Client: A tryptophan on one helix stands out at the site on my target, a DUF1232 domain-containing protein from Gammaproteobacteria.

The target sequence: MQSISTSKLWKKLKQVKGTRDVTVKALVLFYLLKDGNTQLWVKSIVIVALAYLINPADPLGVDPLILVDDIVVLSSALTSVANSVKPKHRKKAEQKYLTL

My starting nanobody: EVQLVESGGGVVQPGGSLRLSCAASGFMDGRTVMYWYRQAAGIERELIAYILPADFPIYVDSVKGRFTISRDNSENTMYLQMNSLRAEDTGLYYCARGDVEEILKGKGSPAFLHWGQGTLVTVSS

Backbone model:
């Protein structure tokens, strides 16, 4: 997988753990990305959203983006890929959230 | 107004190579995401490769090692170098264009992309 550093993601999620909604949404997207059955166009959306979360000043090595609200970015990504999200992704996200 | 024109398709034997181009009429910049989709007969259009603004390419497993996506923002052009072509690579190849900011606002699904007209690749003996 040529995209998101897991160590940078965990570090960011630990920093924002007090915001359950943000953290669980990010984890759902992460497990969707890790699922080998997920279509590539779905992964392309997820990669952009998670990269923004990790480094909003310079996501993906591009110019800073105007968006400033993590929950809006994550909610928009989840809405865009909603048909690809399965119960197993949410279950894994909830389980991982409890161990952060 | 963004217009995308694919070129470079043709007939080639198995094991051969083709280089596809996608010329964009609009300016390509540090927010532009470019995609190659492929559609074989009787199959839904599928994303096979895309390239993020920092020249970060991603591929489906079936083309990894054989296809190389690249872009030249100064010429507003994206490329797909296709090597070791197989019969199953036959299809209509489309380029598409998205924007990172629009993706982050929930307009990242294929319905929101700008599409080209397609270029036909036929791999046959």
């Amino acid at each position: 997988m040529q995209s998101i550093s897991t160590s940078k993601l965990w570090k960011k999620l630990k920093q924002v753990k007090g915001t359950r909604d943000v953290t669980v949404k990010a984890l759902v997207l992460f497990y969707l990305l890790k699922d080998g059955n997920t279509q590539l166009w779905v992964k392309s959306i997820v990669i952009v959203a998670l990269a923004y979360l990790i480094n909003p000043a310079d996501p993906l090595g591009v110019d800073p983006l105007i968006l400033v609200d993590d929950i809006v970015v994550l909610s928009s990504a989840l809405t865009s890929v909603a048909n690809s999200v399965k119960p197993k992704h949410r279950k894994k996200a909830e389980q991982k959230y409890l161990t952060l | 107004e963004v217009q995308l024109v694919e070129s470079g398709g043709g007939v080639v034997q198995p094991g051969g190579s083709l280089r596809l181009s996608c010329a964009a009429s609009g300016f390509m910049d540090g927010r532009t995401v470019m995609y190659w989709y492929r559609q074989a007969a009787g199959i839904e259009r599928e994303l096979i490769a895309y390239i993020l603004p920092a020249d970060f390419p991603i591929y489906v497993d079936s083309v990894k090692g054989r296809f190389t996506i690249s872009r030249d923002n100064s010429e507003n052009t994206m490329y797909l170098q296709m090597n070791s072509l197989r019969a199953e690579d036959t299809g209509l190849y489309y380029c598409a264009r998205g924007d990172v900011e629009e993706i982050l606002k929930g307009k990242g699904s294929p319905a929101f992309l700008h599409w080209g007209q397609g270029t036909l690749v036929t791999v046959s003996s």

Consultant: That is target Trp41, which meets binder Leu47, Ser109 and Pro110. Numbering is sequential along each chain and follows no antibody scheme. Every structure and effect on binding here comes from computation rather than experiment.

Client: The first mutant combines I58F and S109G. Binder Ile58, in CDR2, grazes target Leu40, while Ser109, in CDR3, rests on that tryptophan. Do these changes make the association less stable?

Consultant: No, it is predicted to become more stable, so both carry forward. Phe58 packs against target Met1 and Ile47, while Gly109 only brushes target Trp41 and Ile45. The ring may cover more nonpolar surface, but either change could be responsible.

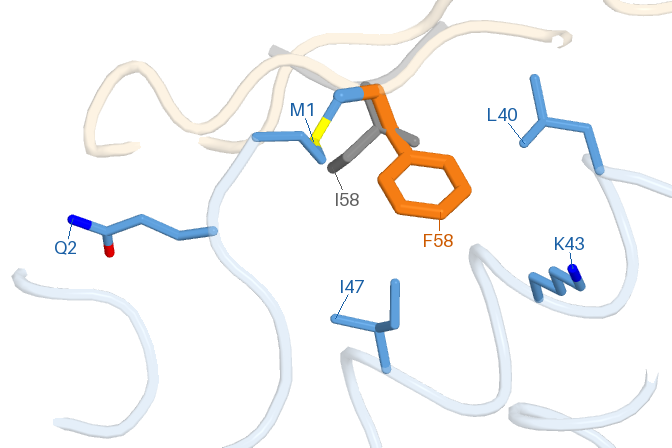
I58F near target Met1, Leu40 and Ile47, with the old side chain gray, the new one orange and target residues blue. Here and below, any dashes link polar atoms that lie close in one sampled model; a bond that most other predictions lack is treated as absent in the text.

Client: In CDR3, Lys105 and Gly108 lightly touch target Ser76 and Ile45, respectively. With K105S and G108P, is binding tightened or loosened?

Consultant: Greatly loosened, by the look of the prediction. No reliable bound arrangement emerges, so there are no contacts to read. Proline may forbid a bend that glycine allows, though losing the lysine could also matter.

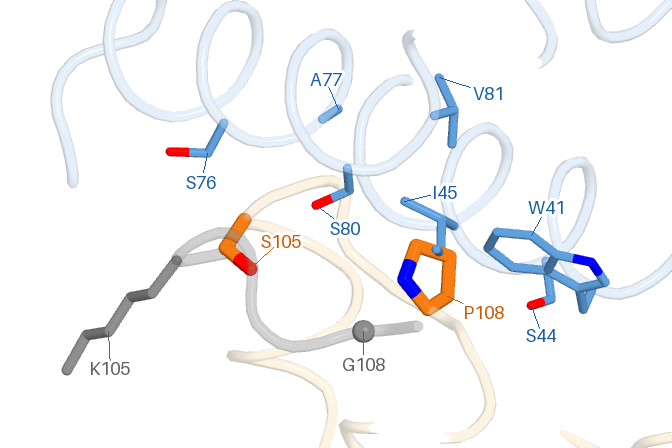
K105S and G108P laid onto the earlier pose, near target Ile45, Ser76 and Ser80.

Client: Gly98, in CDR3, has no lasting contact with the target. Does G98I improve on the best design so far?

Consultant: Yes, predicted binding improves, and the change is kept. Ile98 makes no consistent contact either, but binder Tyr35 gains packing and a hydrogen bond with target Ser44, and binder Leu52 reaches target Ile47. Binder Val60 leaves target Leu40. Isoleucine may act indirectly, bracing the binding face.

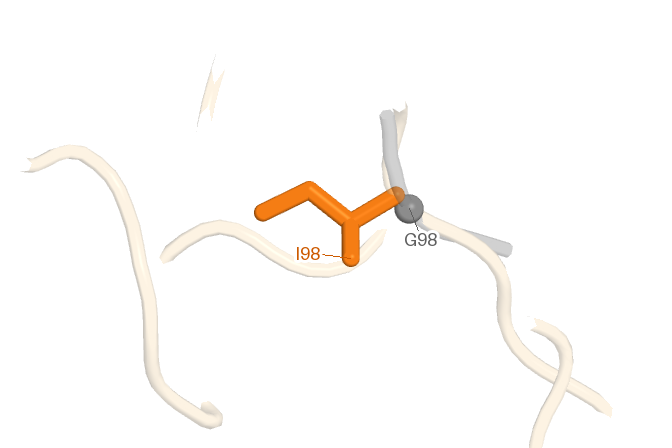
G98I, with no target residue close enough to be drawn.

Client: Phe56, in CDR2, lies against target Ser3 and Leu60. How should F56Y rank against the best design so far?

Consultant: Below it in predicted binding. Tyr56 meets target Met1 instead. Binder Val100 gains target Val48, but binder Leu52 and Lys105 lose target Leu60 and Ile66, respectively. Perhaps the added hydroxyl makes the ring too long for its old seat.

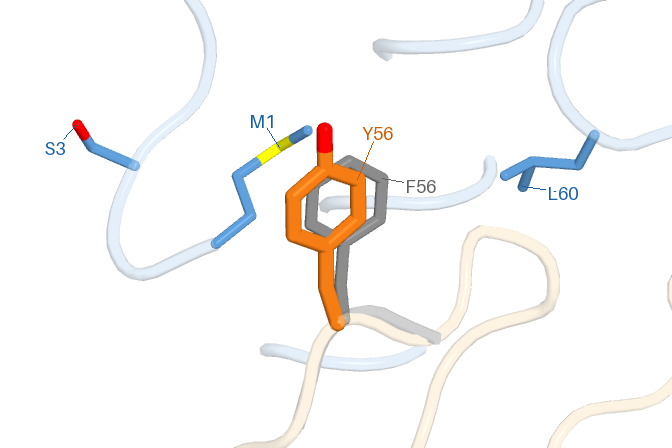
F56Y beside target Met1, Ser3 and Leu60.

Client: Binder Gly108 skims target Ile45 and Ser80. What happens to binding with G108A?

Consultant: It is predicted to decrease, even though Ala108 now packs against target Ile45. This stretch of loop may need glycine's small size or backbone freedom more than an added contact.

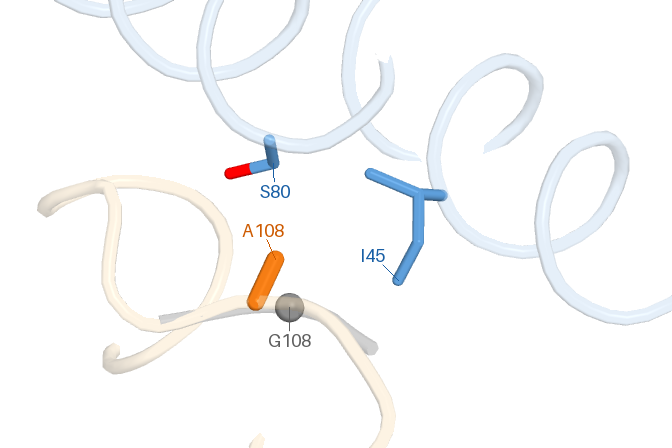
G108A beside target Ile45 and Ser80.

Client: Ile103, in CDR3, sits on target Ile45 and Val48. Does I103T destabilize the association?

Consultant: Yes, the predicted loss is large, and the mutant finds no convincing placement. Threonine keeps the branched shape but is smaller and polar, which probably suits these two hydrophobic helix residues poorly.

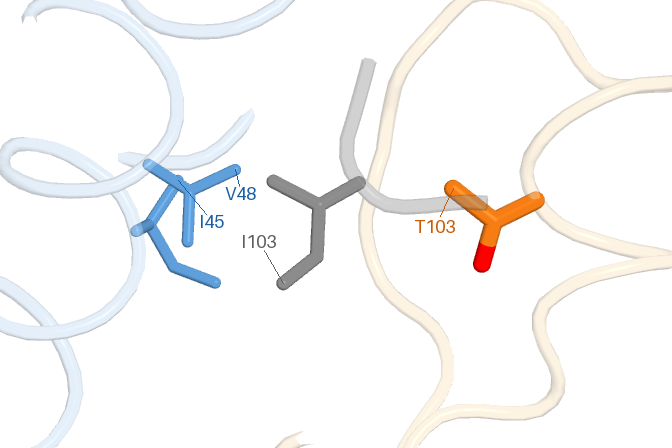
I103T laid onto the earlier pose, beside target Ile45 and Val48.

Client: Ala54, in CDR2, grazes target Leu60, and binder Gly108 still skims target Ile45 and Ser80. Do A54T and G108A together tighten or loosen binding?

Consultant: They loosen it sharply in the prediction. Thr54 packs against target Leu60, Ala108 against target Ile45, and binder Val100 against target Val48. However, binder Phe56 loses target Ser3, and binder Lys105 loses target Ile66. G108A alone costs less, suggesting that threonine adds a penalty, perhaps through crowding.

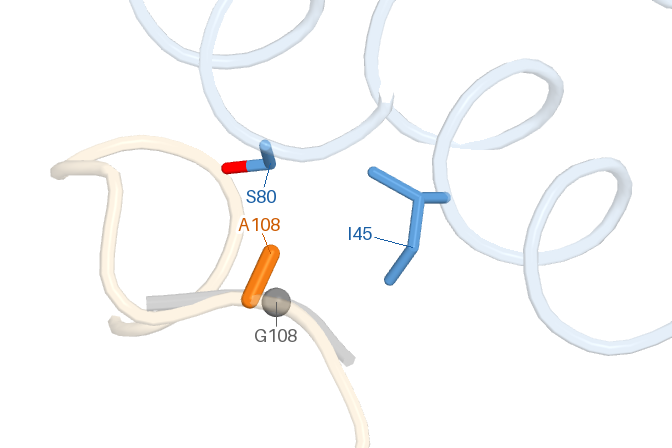
G108A in the double mutant, beside target Ile45 and Ser80.

Client: In CDR2, Leu52 contacts target Ile47 and Leu60, and Pro53 contacts target Leu60 and Val62. Does L52T with P53A improve binding?

Consultant: No, modelled binding declines steeply. Neither new residue holds a contact, and the binder shifts. Its CDR3 backbone gains hydrogen bonds to target Ser76 and Ser80, but the loop loses packing against target Tyr52 and Ile66. The original pair probably provides a hydrophobic anchor.

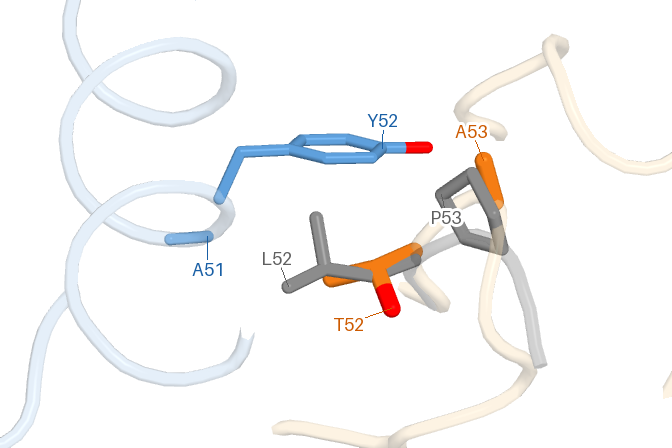
L52T and P53A near target Ala51 and Tyr52, with the old binder laid onto the new pose.

Client: Glu101, in CDR3, leans on target Pro64 and Ile66. Where does E101M rank?

Consultant: Below the best design so far in computed binding. Met101 touches target Leu65 instead, and binder Leu52 and Lys105 lose target Leu60 and Ile66. Although this target loop has greasy side chains, its backbone may favor a polar neighbor.

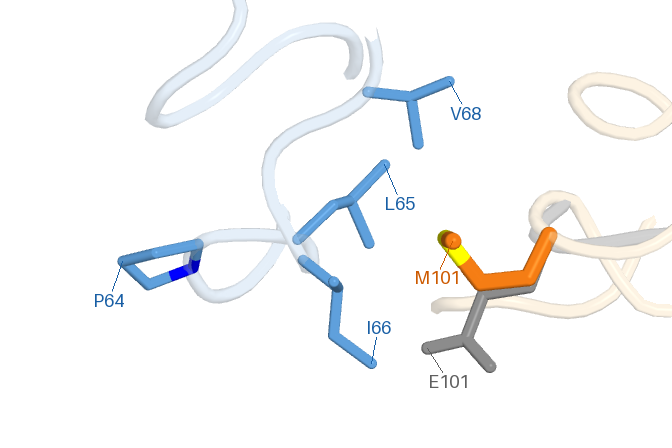
E101M beside target Pro64, Leu65 and Ile66.

Client: Binder Phe58 rests on target Ile47, and binder Pro110 on target Trp41. What happens with F58I and P110F?

Consultant: Predicted binding falls a long way, leaving no trustworthy bound structure. The starting design accommodates Ile58, so suspicion falls on losing proline's compact ring against the tryptophan, but this pair cannot separate the effects.

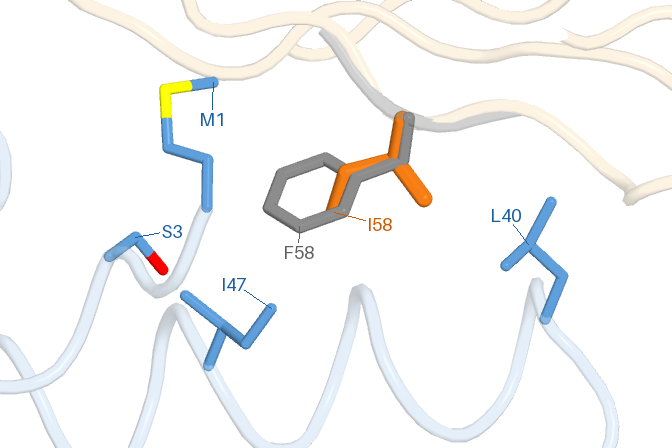
F58I laid onto the earlier pose, near target Met1, Leu40 and Ile47.

Client: Binder Phe56 contacts target Ser3 and Leu60, while Phe112, in CDR3, has no regular target partner. Do F56S and F112Y make the association less stable?

Consultant: No, it is predicted to be more stable, and both join the best design so far. Ser56 meets target Gln2, Tyr112 still lacks a partner, and binder Leu52 loses target Leu60. A small polar residue may suit the target's N-terminal segment, but the contacts do not settle which change helps.

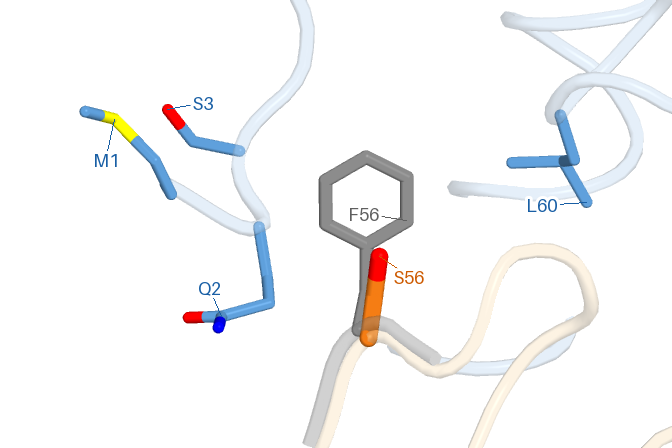
F56S near target Gln2, Ser3 and Leu60.

Client: Binder Leu52 now rests on target Ile47, and Val100, in CDR3, brushes target Val48 and Pro64. With L52W and V100I, is binding tighter or looser?

Consultant: Much looser, according to the prediction. Trp52 reaches target Val48 and Ala51, and Ile100 also meets that valine. Meanwhile, binder Arg31 and Pro53 lose their hold on target Leu60, Val62 and Leu65. Extra bulk against the helix may push the binder off the neighboring loop.

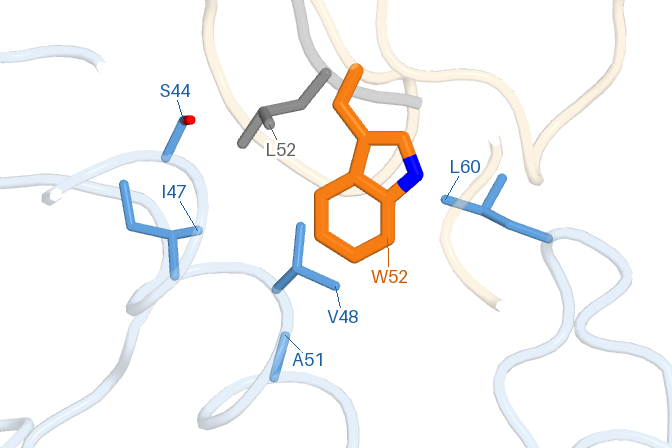
L52W beside target Ile47, Val48 and Ala51.

Client: Arg31, in CDR1, lies against target Leu65, and binder Ile103 against target Ile45 and Val48. Is binding improved by R31Y with I103L?

Consultant: No, it is expected to decline greatly. Tyr31 moves to target Val62 and Asp63, and Leu103 keeps the same partners, but binder Glu101 and Leu104 both lose target Ile66. Either change might disturb the fit against that loop.

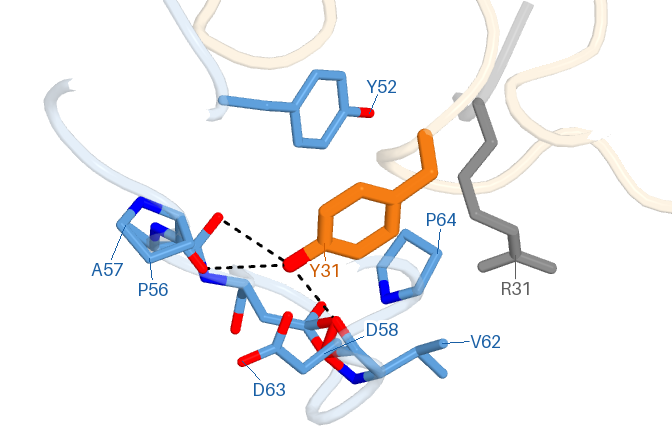
R31Y in the double mutant, near target Val62, Asp63 and Pro64.

Client: Binder Leu52 contacts target Ile47, and binder Ala54 just reaches target Leu60. How does L52M with A54I rank?

Consultant: Far below the best design so far in predicted binding. Met52 packs against target Ser44 and Ile47, while Ile54 grazes target Ser3. Binder Pro53, Ser56 and Glu101 lose target Val62, Gln2 and Ile66, respectively. As with A54T, a branched residue may crowd CDR2, though neither mutant isolates that effect.

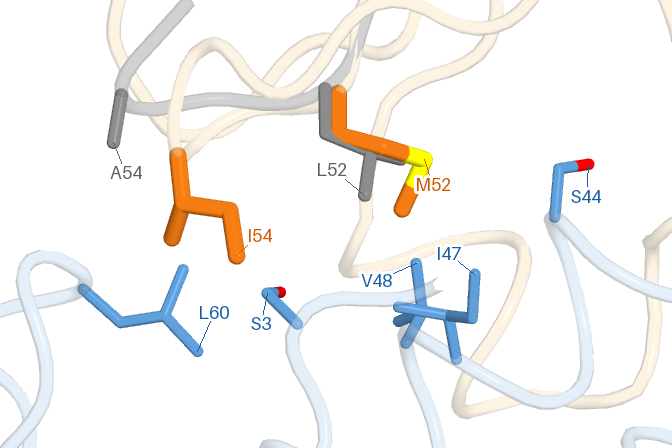
L52M and A54I near target Ser3, Ser44, Ile47 and Leu60.

Client: What happens with R31Y alone, replacing the arginine that lies on target Leu65?

Consultant: Modelled binding decreases. Tyr31 finds no stable partner, and binder Tyr35 and Ser56 lose packing against target Ser44 and Gln2. Arginine's flexible chain may reach the loop better than a rigid ring. The larger loss alongside I103L suggests that leucine carries a cost too.

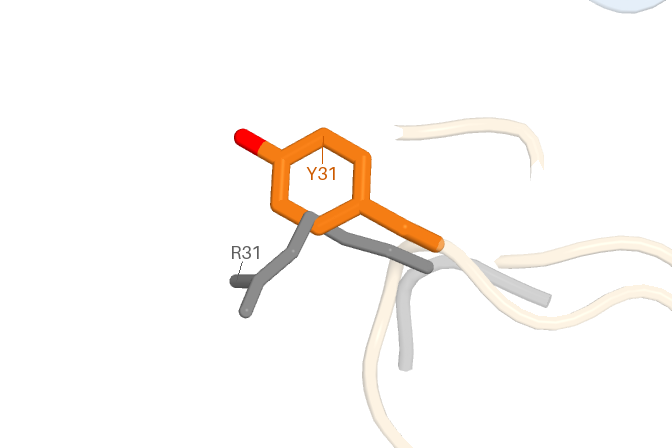
R31Y with the old binder laid onto the new pose and no target residue close enough to be drawn.

Client: Binder Gly108 lightly touches target Ile45 and Ser80, and binder Pro110 sits on target Trp41. Do G108T and P110L destabilize the association?

Consultant: Yes, severely in the prediction, with no dependable arrangement of the two chains. Replacing both glycine and proline plausibly alters the loop shape that fits beside the tryptophan.

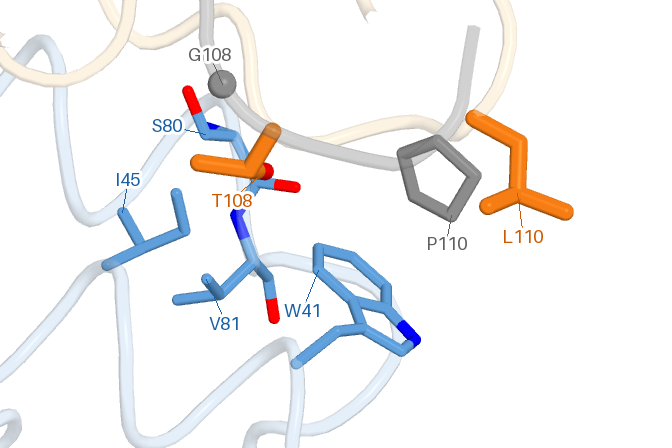
G108T and P110L laid onto the earlier pose, near target Trp41, Ile45 and Ser80.

Client: Binder Phe58 touches target Ile47, and binder Glu101 touches target Ile66. Do F58N and E101D tighten or loosen binding?

Consultant: Seemingly neither: predicted binding is about level, and the changes are not kept. Asn58 meets target Met1 and Leu40. Asp101 packs against target Leu65 and Ile66 and hydrogen-bonds to their backbone, while binder Leu104 loses target Ile66. Gains and losses may cancel, or both changes may be neutral.

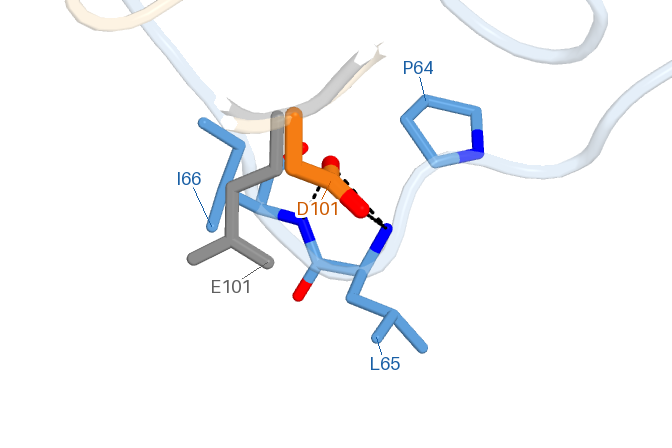
E101D beside target Pro64, Leu65 and Ile66.

Client: Binder Arg31 contacts target Leu65, and binder Pro53 contacts target Leu60 and Val62. Does R31D with P53Q improve on the best design so far?

Consultant: No, computed binding declines. Both new residues settle on target Val62. Binder Val100 gains target Leu60, but binder Leu52 and Ser56 lose target Ile47 and Gln2. These polar replacements probably cover the hydrophobic loop less well.

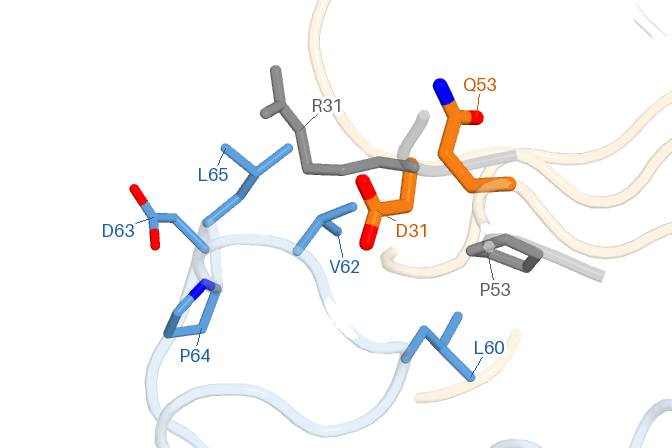
R31D and P53Q near target Leu60, Val62 and Leu65.

Client: Binder Val100 brushes target Val48 and Pro64, and binder Lys105 grazes target Ser76. Where does V100L with K105E rank?

Consultant: Far below the best design so far in predicted binding. Leu100 and Glu105 only skim target Val48 and Ser76, respectively. Binder Leu104 gains a backbone hydrogen bond to target Ser76 but loses target Tyr52, and binder Pro53 loses target Val62. Added bulk or reversed charge could be responsible.

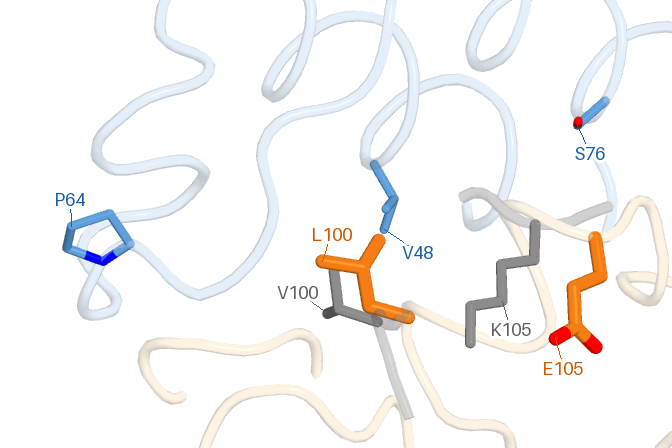
V100L and K105E near target Val48, Pro64 and Ser76.

Client: Which design is best overall?

Consultant: The one carrying F56S, I58F, G98I, S109G and F112Y. It is predicted to bind far better than the start, with a confidently modelled interface.

Its sequence: EVQLVESGGGVVQPGGSLRLSCAASGFMDGRTVMYWYRQAAGIERELIAYILPADSPFYVDSVKGRFTISRDNSENTMYLQMNSLRAEDTGLYYCARIDVEEILKGKGGPAYLHWGQGTLVTVSS

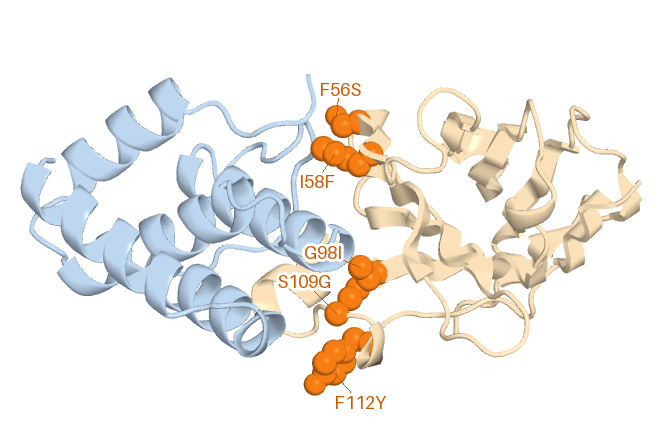
The whole final complex, with the target pale blue, the binder pale orange and side chains that differ from the start as orange spheres.

Client: What does this target want from a binder?

Consultant: The predictions favor closely fitted hydrophobic side chains. In CDR3, that means Ile103 on target Ile45 and Val48, Leu104 among target Tyr52, Pro64, Ile66 and Val73, and Pro110 on target Trp41. Binder Leu47 and Tyr50 cover target Leu40, binder Leu52 and Phe58 share target Ile47, and binder Pro53 covers target Leu60 and Val62.

Around that core, they favor binder Arg31 and an acidic residue at 101 beside the target loop, with hydrogen bonds from binder Tyr35 to target Ser44 and from the binder's Gly106 backbone to target Ser80. Binder Ile98 appears to help indirectly, and it is the only retained change whose benefit is isolated.

They argue against a small polar residue at binder position 103, against replacing binder Gly108 and, on evidence from paired changes only, against replacing binder Pro110 or enlarging positions 52, 54 and 100. Extra bulk often makes a new contact here while costing established packing elsewhere.